The target is the bacillithiol system redox-active protein YtxJ from an Acidobacteriaceae bacterium: MFRWGRTEAQNVPELTTVQDYEALLSRDLAIVFKHSPACVGSWLAHATVSQFLKSQPETAVYLVCVRRHRDLSRHIADHTGVQHASPQVLVFRKGQVVKTASHDQITPELLASVRESV

The starting design is a 93-residue helical minibinder: SSNSDEEVAKYIEILKEIAEEMEEVIEKYKERLEDDDDDDDDDDEEEKMEELEAQAKNVKEIIKAVQKKPDPELAKTFAEIFVKAFKDFIDDN

This is the structural model for those sequences.
Amino acid sequence: MFRWGRTEAQNVPELTTVQDYEALLSRDLAIVFKHSPACVGSWLAHATVSQFLKSQPETAVYLVCVRRHRDLSRHIADHTGVQHASPQVLVFRKGQVVKTASHDQITPELLASVRESV
Amino acid sequence: SSNSDEEVAKYIEILKEIAEEMEEVIEKYKERLEDDDDDDDDDDEEEKMEELEAQAKNVKEIIKAVQKKPDPELAKTFAEIFVKAFKDFIDDN
């Protein structure tokens, strides 16, 4: 199987099941990044998210491949009420979405802002 | 922070080499389909080659984006991402 999502576990680990998604919701801070391998803009966002995770390696950051795990992507949109987009970042605190960004809005400044409690 | 045009060019060259190797894999696959093996209708292998072709196209667009706004850390990050992705693709074959 030659899908990109499996090889991305070391840079941004992949989220593949609803159960693993729901387990994230108990974390103080979790970031879910919806990624489409078919879109150049999504790869640009992926690089930004990868650089953030390198600088903040203890942050729970997970990738959802929207092509490979379409049902999970839809479940997240239904659960959060956030309209689906890719690329898209959703920031969770204790299971609540506190920040979202799509496309050009996924910037280093946005990701740095999730460190909050300052 | 001093920018290094040579560092960006190094990573752009790596990205170009990856795109060329991806295209070479795709070309060899297409040559196998043109040979006298008519019943080789492997949907899984064809799907893999379509994904690889899309990624080669994405790498080329990323090269253009990096050339337009040179950033050594961004170029390095892309090179690392696609070197690993292509290496994993080869290892799975």

The site centers on the target helix bearing Val40, Trp43, Leu44, His46, Ala47, Ser50, Gln51 and Lys54. Around it lie the Pro37 loop, Arg68, Arg70 and the N-terminal stretch with Phe2 and Trp4. All structures and effects on binding are computed estimates, untested by experiment. Each mutant is built on the incumbent, the best design so far, and compared with it.

## Mutant 1: E51Q and I62T

E51Q and I62T, both in binder helix 2, together rank worse than the start, which remains the incumbent. One removes a charge and the other shrinks a hydrophobic side chain, but neither design docks reliably, so there are no contacts to interpret.

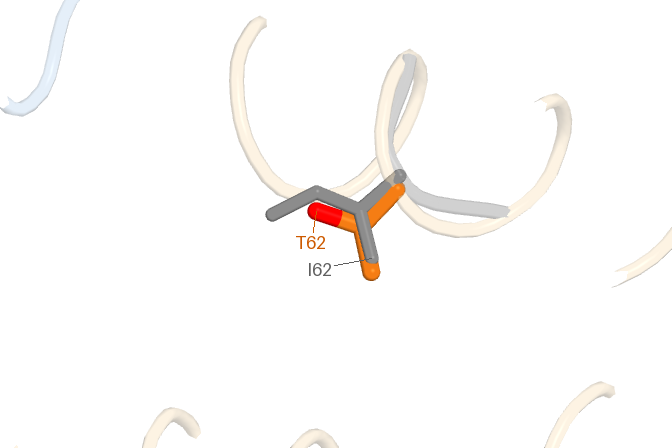
I62T with the old binder laid onto the new pose and no target residue near enough to draw; close-ups show old side chains gray, new ones orange and target residues blue. Dashes in these pictures mark polar contacts in a single prediction; the text counts only contacts that most of the models share.

## Mutant 2: K76E

K76E, in helix 3, ranks far better and becomes the incumbent. The binder now has a well-defined pose, yet Glu76 makes no persistent contact with the target. Reversing the charge may suit the neighborhood of target Lys54, or help the binder's own fold; the contacts do not say.

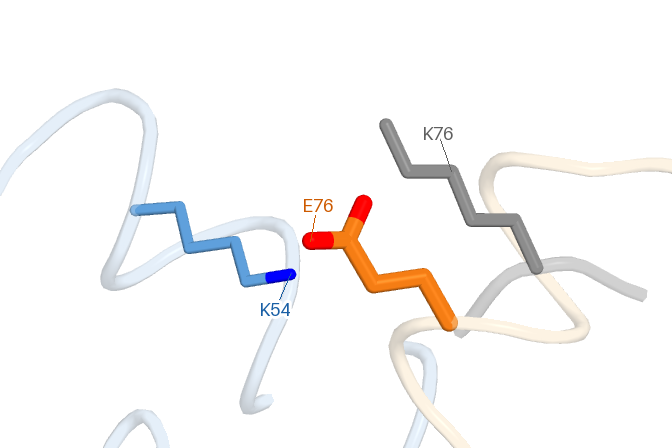
K76E with target Lys54.

## Mutant 3: T77D

T77D, the next position along, is predicted to destabilize the complex severely and is dropped. Thr77 packs against target Ala47 and Gln51 and hydrogen-bonds to Gln51 and Lys54. With aspartate, the pose becomes uncertain. This spot probably needs threonine's mix of methyl and hydroxyl, and a partly buried carboxylate would be costly.

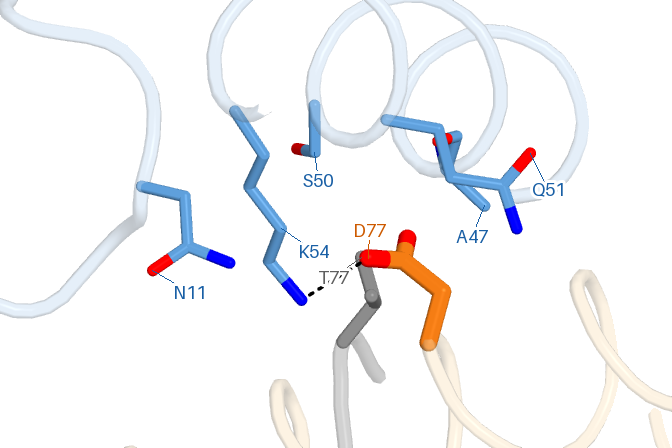
T77D with target Ala47, Ser50, Gln51 and Lys54.

## Mutant 4: F82Y

With F82Y in helix 3, the design ranks far worse, and phenylalanine stays. Phe82 rests against target Trp43, whereas the tyrosine version finds no dependable pose. The only addition is a hydroxyl, which suggests that the ring's tip lies somewhere tight or nonpolar.

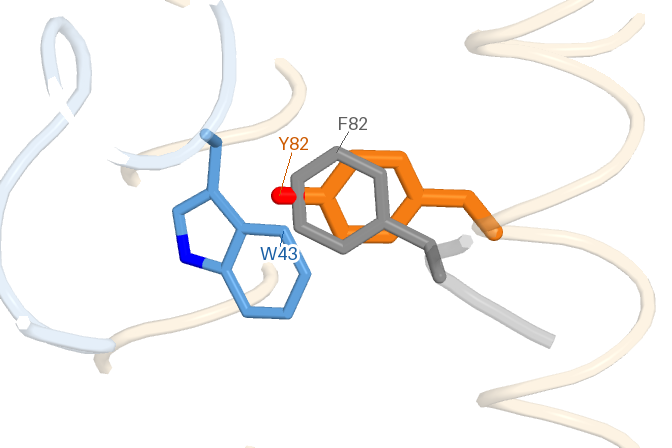
F82Y with target Trp43.

## Mutant 5: I81G and F82A

I81G and F82A, both in helix 3, rank far worse and are discarded. Ile81 covers target Trp43, His46 and Ala47, while glycine only grazes Trp43. Ala82 still reaches that tryptophan, though with much less surface to offer.

Elsewhere, binder Gln55 and Ile62 lose their packing, and binder Lys84 gains a salt bridge to target Glu14 but comes close to the like-charged Arg68. Hollowing out the interface probably lets it shift, although the two mutations cannot be separated.

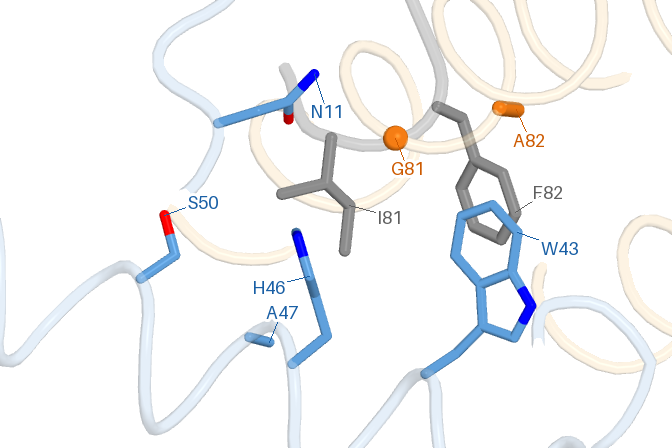
I81G and F82A with target Trp43, His46 and Ala47.

## Mutant 6: K28M and I81L

Combining K28M in helix 1 with I81L ranks better, and both carry forward. Leu81 keeps isoleucine's partners, target Trp43, His46 and Ala47, while position 28 has no lasting target contact before or after. Binder Gln55 gains a hydrogen bond to the backbone of target Pro37, and binder Ala85 leaves Trp43. Leucine may fit more comfortably, or methionine may steady the binder itself.

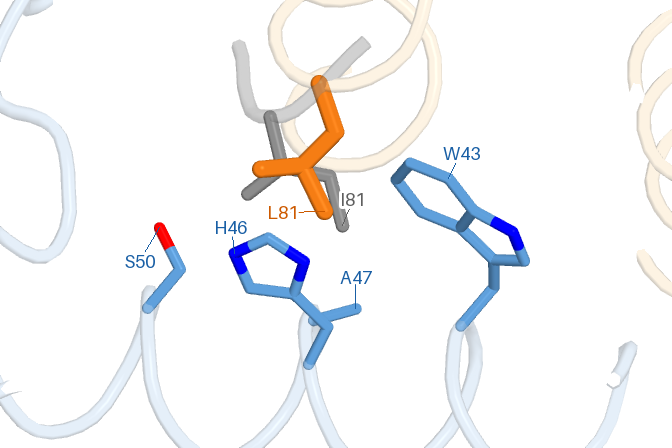
I81L with target Trp43, His46, Ala47 and Ser50.

## Mutant 7: A65I and E80D

A65I in helix 2 and E80D in helix 3 are predicted to stabilize the complex, giving a new incumbent. Ile65 reaches target Leu44, which alanine does not. The shorter Asp80 packs on target Ala9 instead of Glu8 and, in this model, lacks glutamate's salt bridge to target Lys54. Binder Gln55 and Ile62 also lose contacts. The new hydrophobic pairing is a plausible source of the gain, but it is not tested alone.

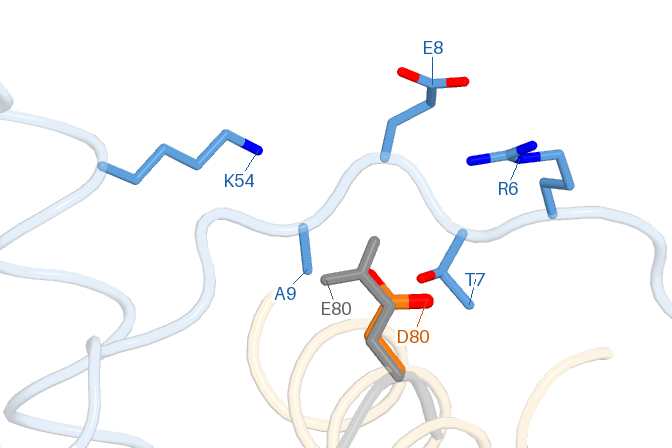
E80D with target Glu8, Ala9 and Lys54.

## Mutant 8: E61K and K87R

E61K in helix 2 and K87R in helix 3 leave the ranking about the same, so neither is kept. Position 61 packs on target Val40 with either charge, presumably through its aliphatic stem. Arg87 retains lysine's contact with target Phe2 and adds a hydrogen bond to the Trp4 backbone, while binder Glu21 gains a salt bridge to target Arg3. These extra polar links bring no evident net benefit.

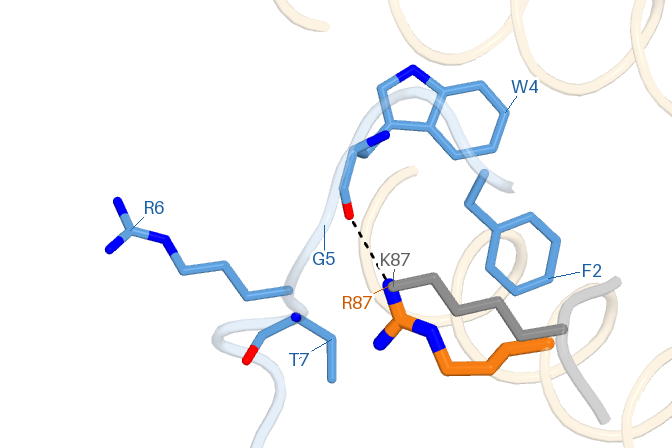
K87R with target Phe2, Trp4 and Gly5.

## Mutant 9: L81Y

L81Y ranks far worse, and the incumbent stands. Leucine lies against target Trp43, His46 and Ala47, but with tyrosine the binder no longer settles convincingly. The long, rigid ring is probably too large for the space between the helices.

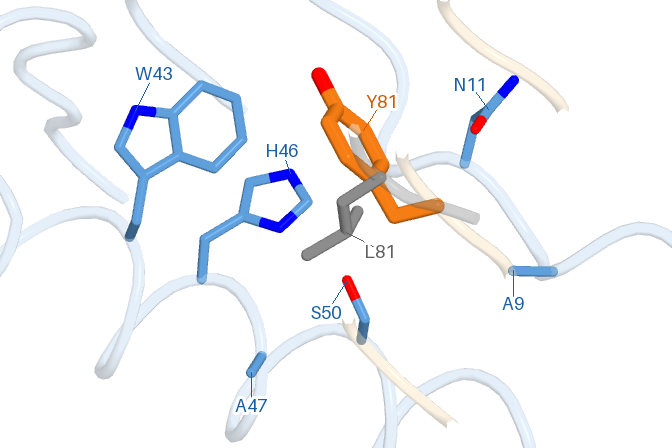
L81Y with target Trp43, His46, Ala47 and Ser50.

## Mutant 10: E21D and N58A

E21D in helix 1 and N58A in helix 2 make little difference to the ranking and are set aside. Asp21 keeps its packing on target Trp4, adding a hydrogen bond to it and a salt bridge to Arg3. Ala58 still touches target Trp43 but loses asparagine's contact with Val40 and its hydrogen bond to the Pro37 backbone. Gains and losses may cancel, or both may be small.

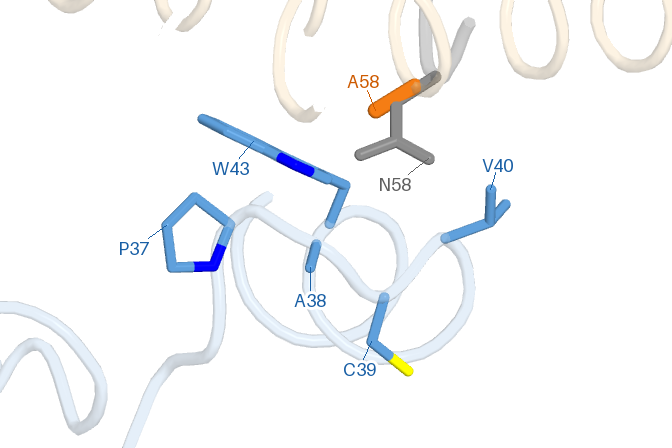
N58A with target Pro37, Val40 and Trp43.

## Mutant 11: L81S

L81S is predicted to destabilize the complex greatly and goes no further. Serine hydrogen-bonds to target His46 but gives up leucine's packing on Trp43, His46 and Ala47. New contacts from binder Asn58, Ile62 and Ala85 do not compensate. Serine seems too small to fill the space.

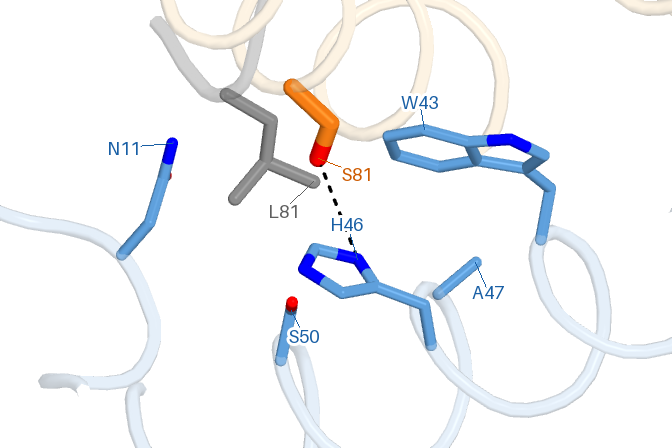
L81S with target Trp43, His46 and Ala47.

## Mutant 12: E17T and F78D

E17T in helix 1, paired with F78D in helix 3, ranks far worse and is rejected. In the incumbent, Glu17 packs on and hydrogen-bonds to target Trp4, and Phe78 covers target Leu44 and Ala47. The mutant has no trustworthy pose. A charge against that nonpolar patch is the likelier problem, though E17T may contribute.

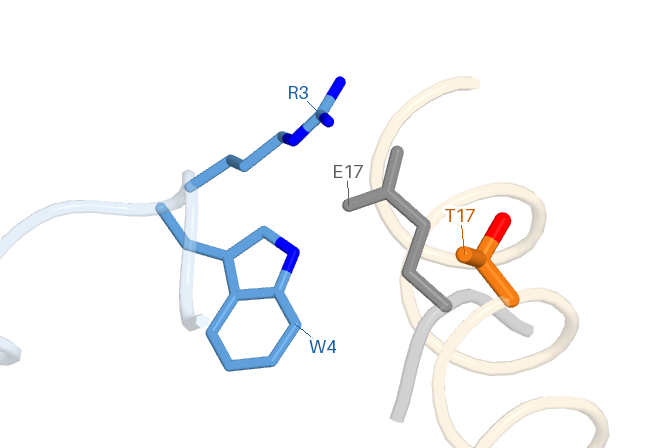
E17T with target Arg3 and Trp4, the mutant laid onto the earlier design's pose.

## Mutant 13: F78Y

F78Y ranks about level with the incumbent, which keeps its place. Tyrosine covers target Leu44 and Ala47 just as phenylalanine does. Binder Ile62 regains target Val40, and binder Phe86 loses target Phe2. Unlike position 82, this position apparently has room for a hydroxyl.

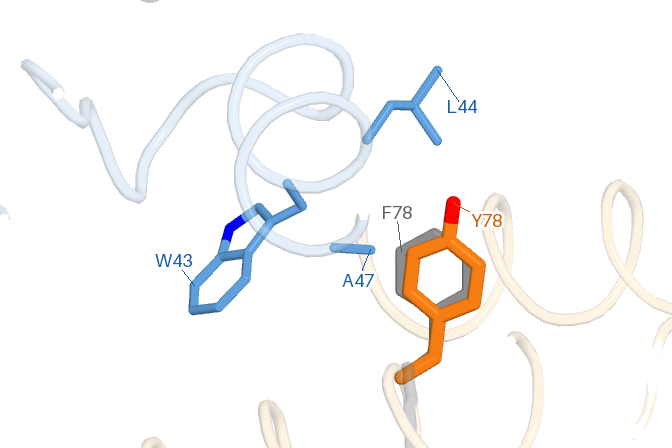
F78Y with target Trp43, Leu44 and Ala47.

## Mutant 14: Q55T and L81N

With Q55T in helix 2 and L81N, the design ranks better and takes over as incumbent. Thr55 packs on target Trp43, where glutamine has no stable contact. Asn81 gives up Trp43 and Ala47, but stays against target His46 and hydrogen-bonds to Ser50. Binder Glu51 now packs on target Pro37 and Arg68, and binder Asn58 adds a hydrogen bond to the target's Ala38 backbone.

Asparagine is close to leucine in shape, which may explain why it is accepted where serine is not. Helix 2 also appears better seated, but neither mutation can take sole credit.

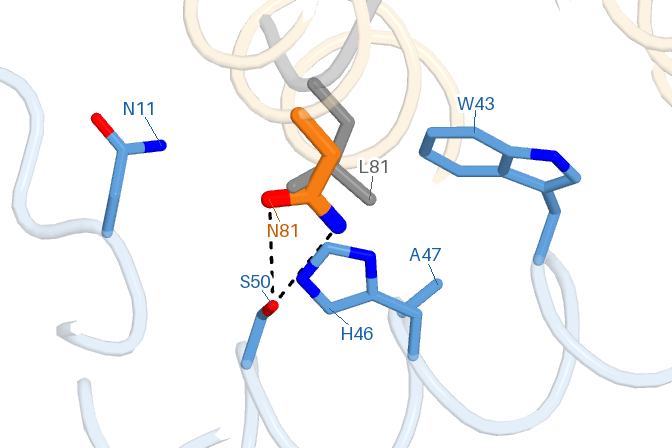
L81N with target Trp43, His46, Ala47 and Ser50.

## Mutant 15: E51Y and N58F

E51Y and N58F, both in helix 2, are predicted to destabilize the complex and are not adopted. Tyr51 keeps target Pro37 but loses glutamate's packing and salt bridge with Arg68. Phe58 spreads over target Ala38, Cys39, Val40 and Trp43, at the cost of hydrogen bonds to the Pro37 and Ala38 backbone. Binder Ala54 and Thr55 lose their packing too. Since alanine at 58 is tolerated in mutant 10, bulk or the missing salt bridge may matter more than those hydrogen bonds.

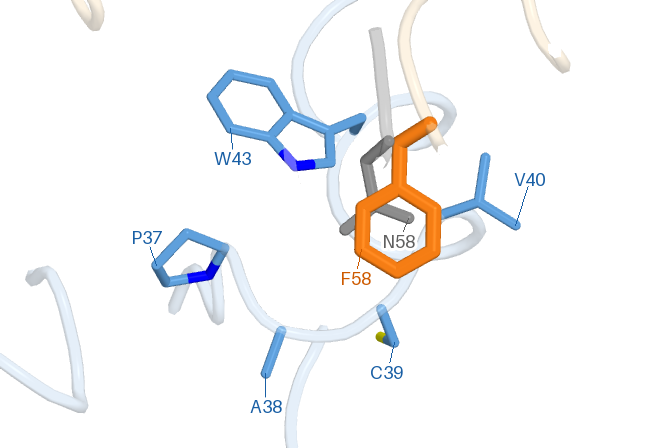
N58F with target Pro37, Ala38, Cys39, Val40 and Trp43.

## Mutant 16: D39G and N81L

D39G, in a binder loop, together with N81L leaves the ranking essentially unchanged, so Asp39 and Asn81 stay. Position 39 has no regular target contact either way. Leu81 keeps target His46 and trades the Ser50 hydrogen bond for packing on Ala47. The two side chains look roughly interchangeable, hinting that Thr55 supplies the gain in mutant 14.

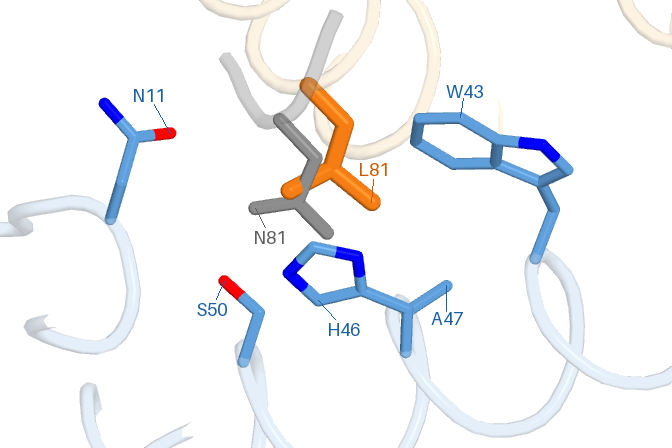
N81L with target His46, Ala47 and Ser50.

## Mutant 17: E47M

E47M, in helix 2, ranks about the same and is not retained. Binder Glu47 forms a salt bridge with target Arg70, whereas methionine makes no consistent contact. The bridge is probably exposed to water and worth little.

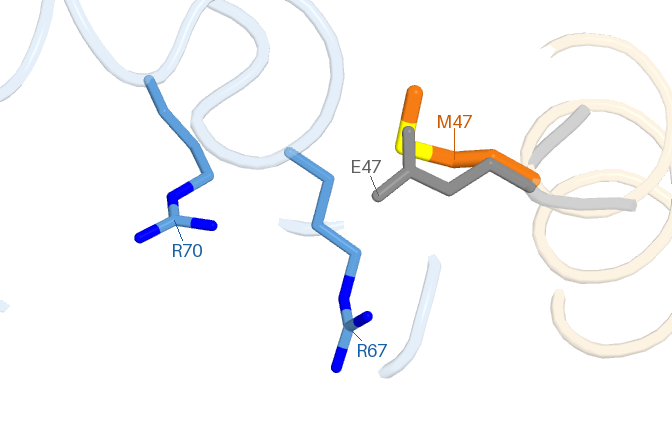
E47M with target Arg67 and Arg70.

## What the target wants

The best design overall is mutant 14, which ranks far better than the start and has a well-defined predicted interface. It carries K28M, Q55T, A65I, K76E, E80D and I81N: SSNSDEEVAKYIEILKEIAEEMEEVIEMYKERLEDDDDDDDDDDEEEKMEELEATAKNVKEIIKIVQKKPDPELAETFADNFVKAFKDFIDDN

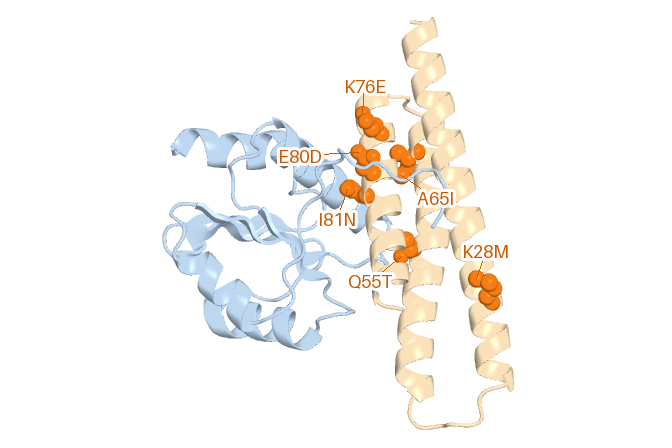
The final complex, with the target pale blue, the binder pale orange and side chains that differ from the start as orange spheres.

The predictions favor binder helices 2 and 3 closing around the target's Val40, Trp43, Leu44 and Ala47. Binder Thr55 and Phe82 meet Trp43, Ile62 and Ile65 cover Leu44, and phenylalanine or tyrosine at 78 lies over Leu44 and Ala47. Position 81 prefers a medium-sized side chain, either leucine or asparagine.

Around this core, the models favor binder Thr77 against target Gln51 and Lys54, and glutamate over lysine at 76, despite its lack of direct contact. In the final model, binder Asp80 does form a salt bridge with target Lys54, Glu51 pairs with target Arg68, and Asn58 hydrogen-bonds to the Pro37 loop, though these contributions are not isolated. Polar links to target Arg70 or the N-terminal stretch appear to add little.

The changes to avoid are aspartate at binder position 77, tyrosine at 81 or 82, and serine at 81. On the evidence of paired mutations, so are a charge at 78, stripping 81 and 82 together, and aromatic rings at both 51 and 58.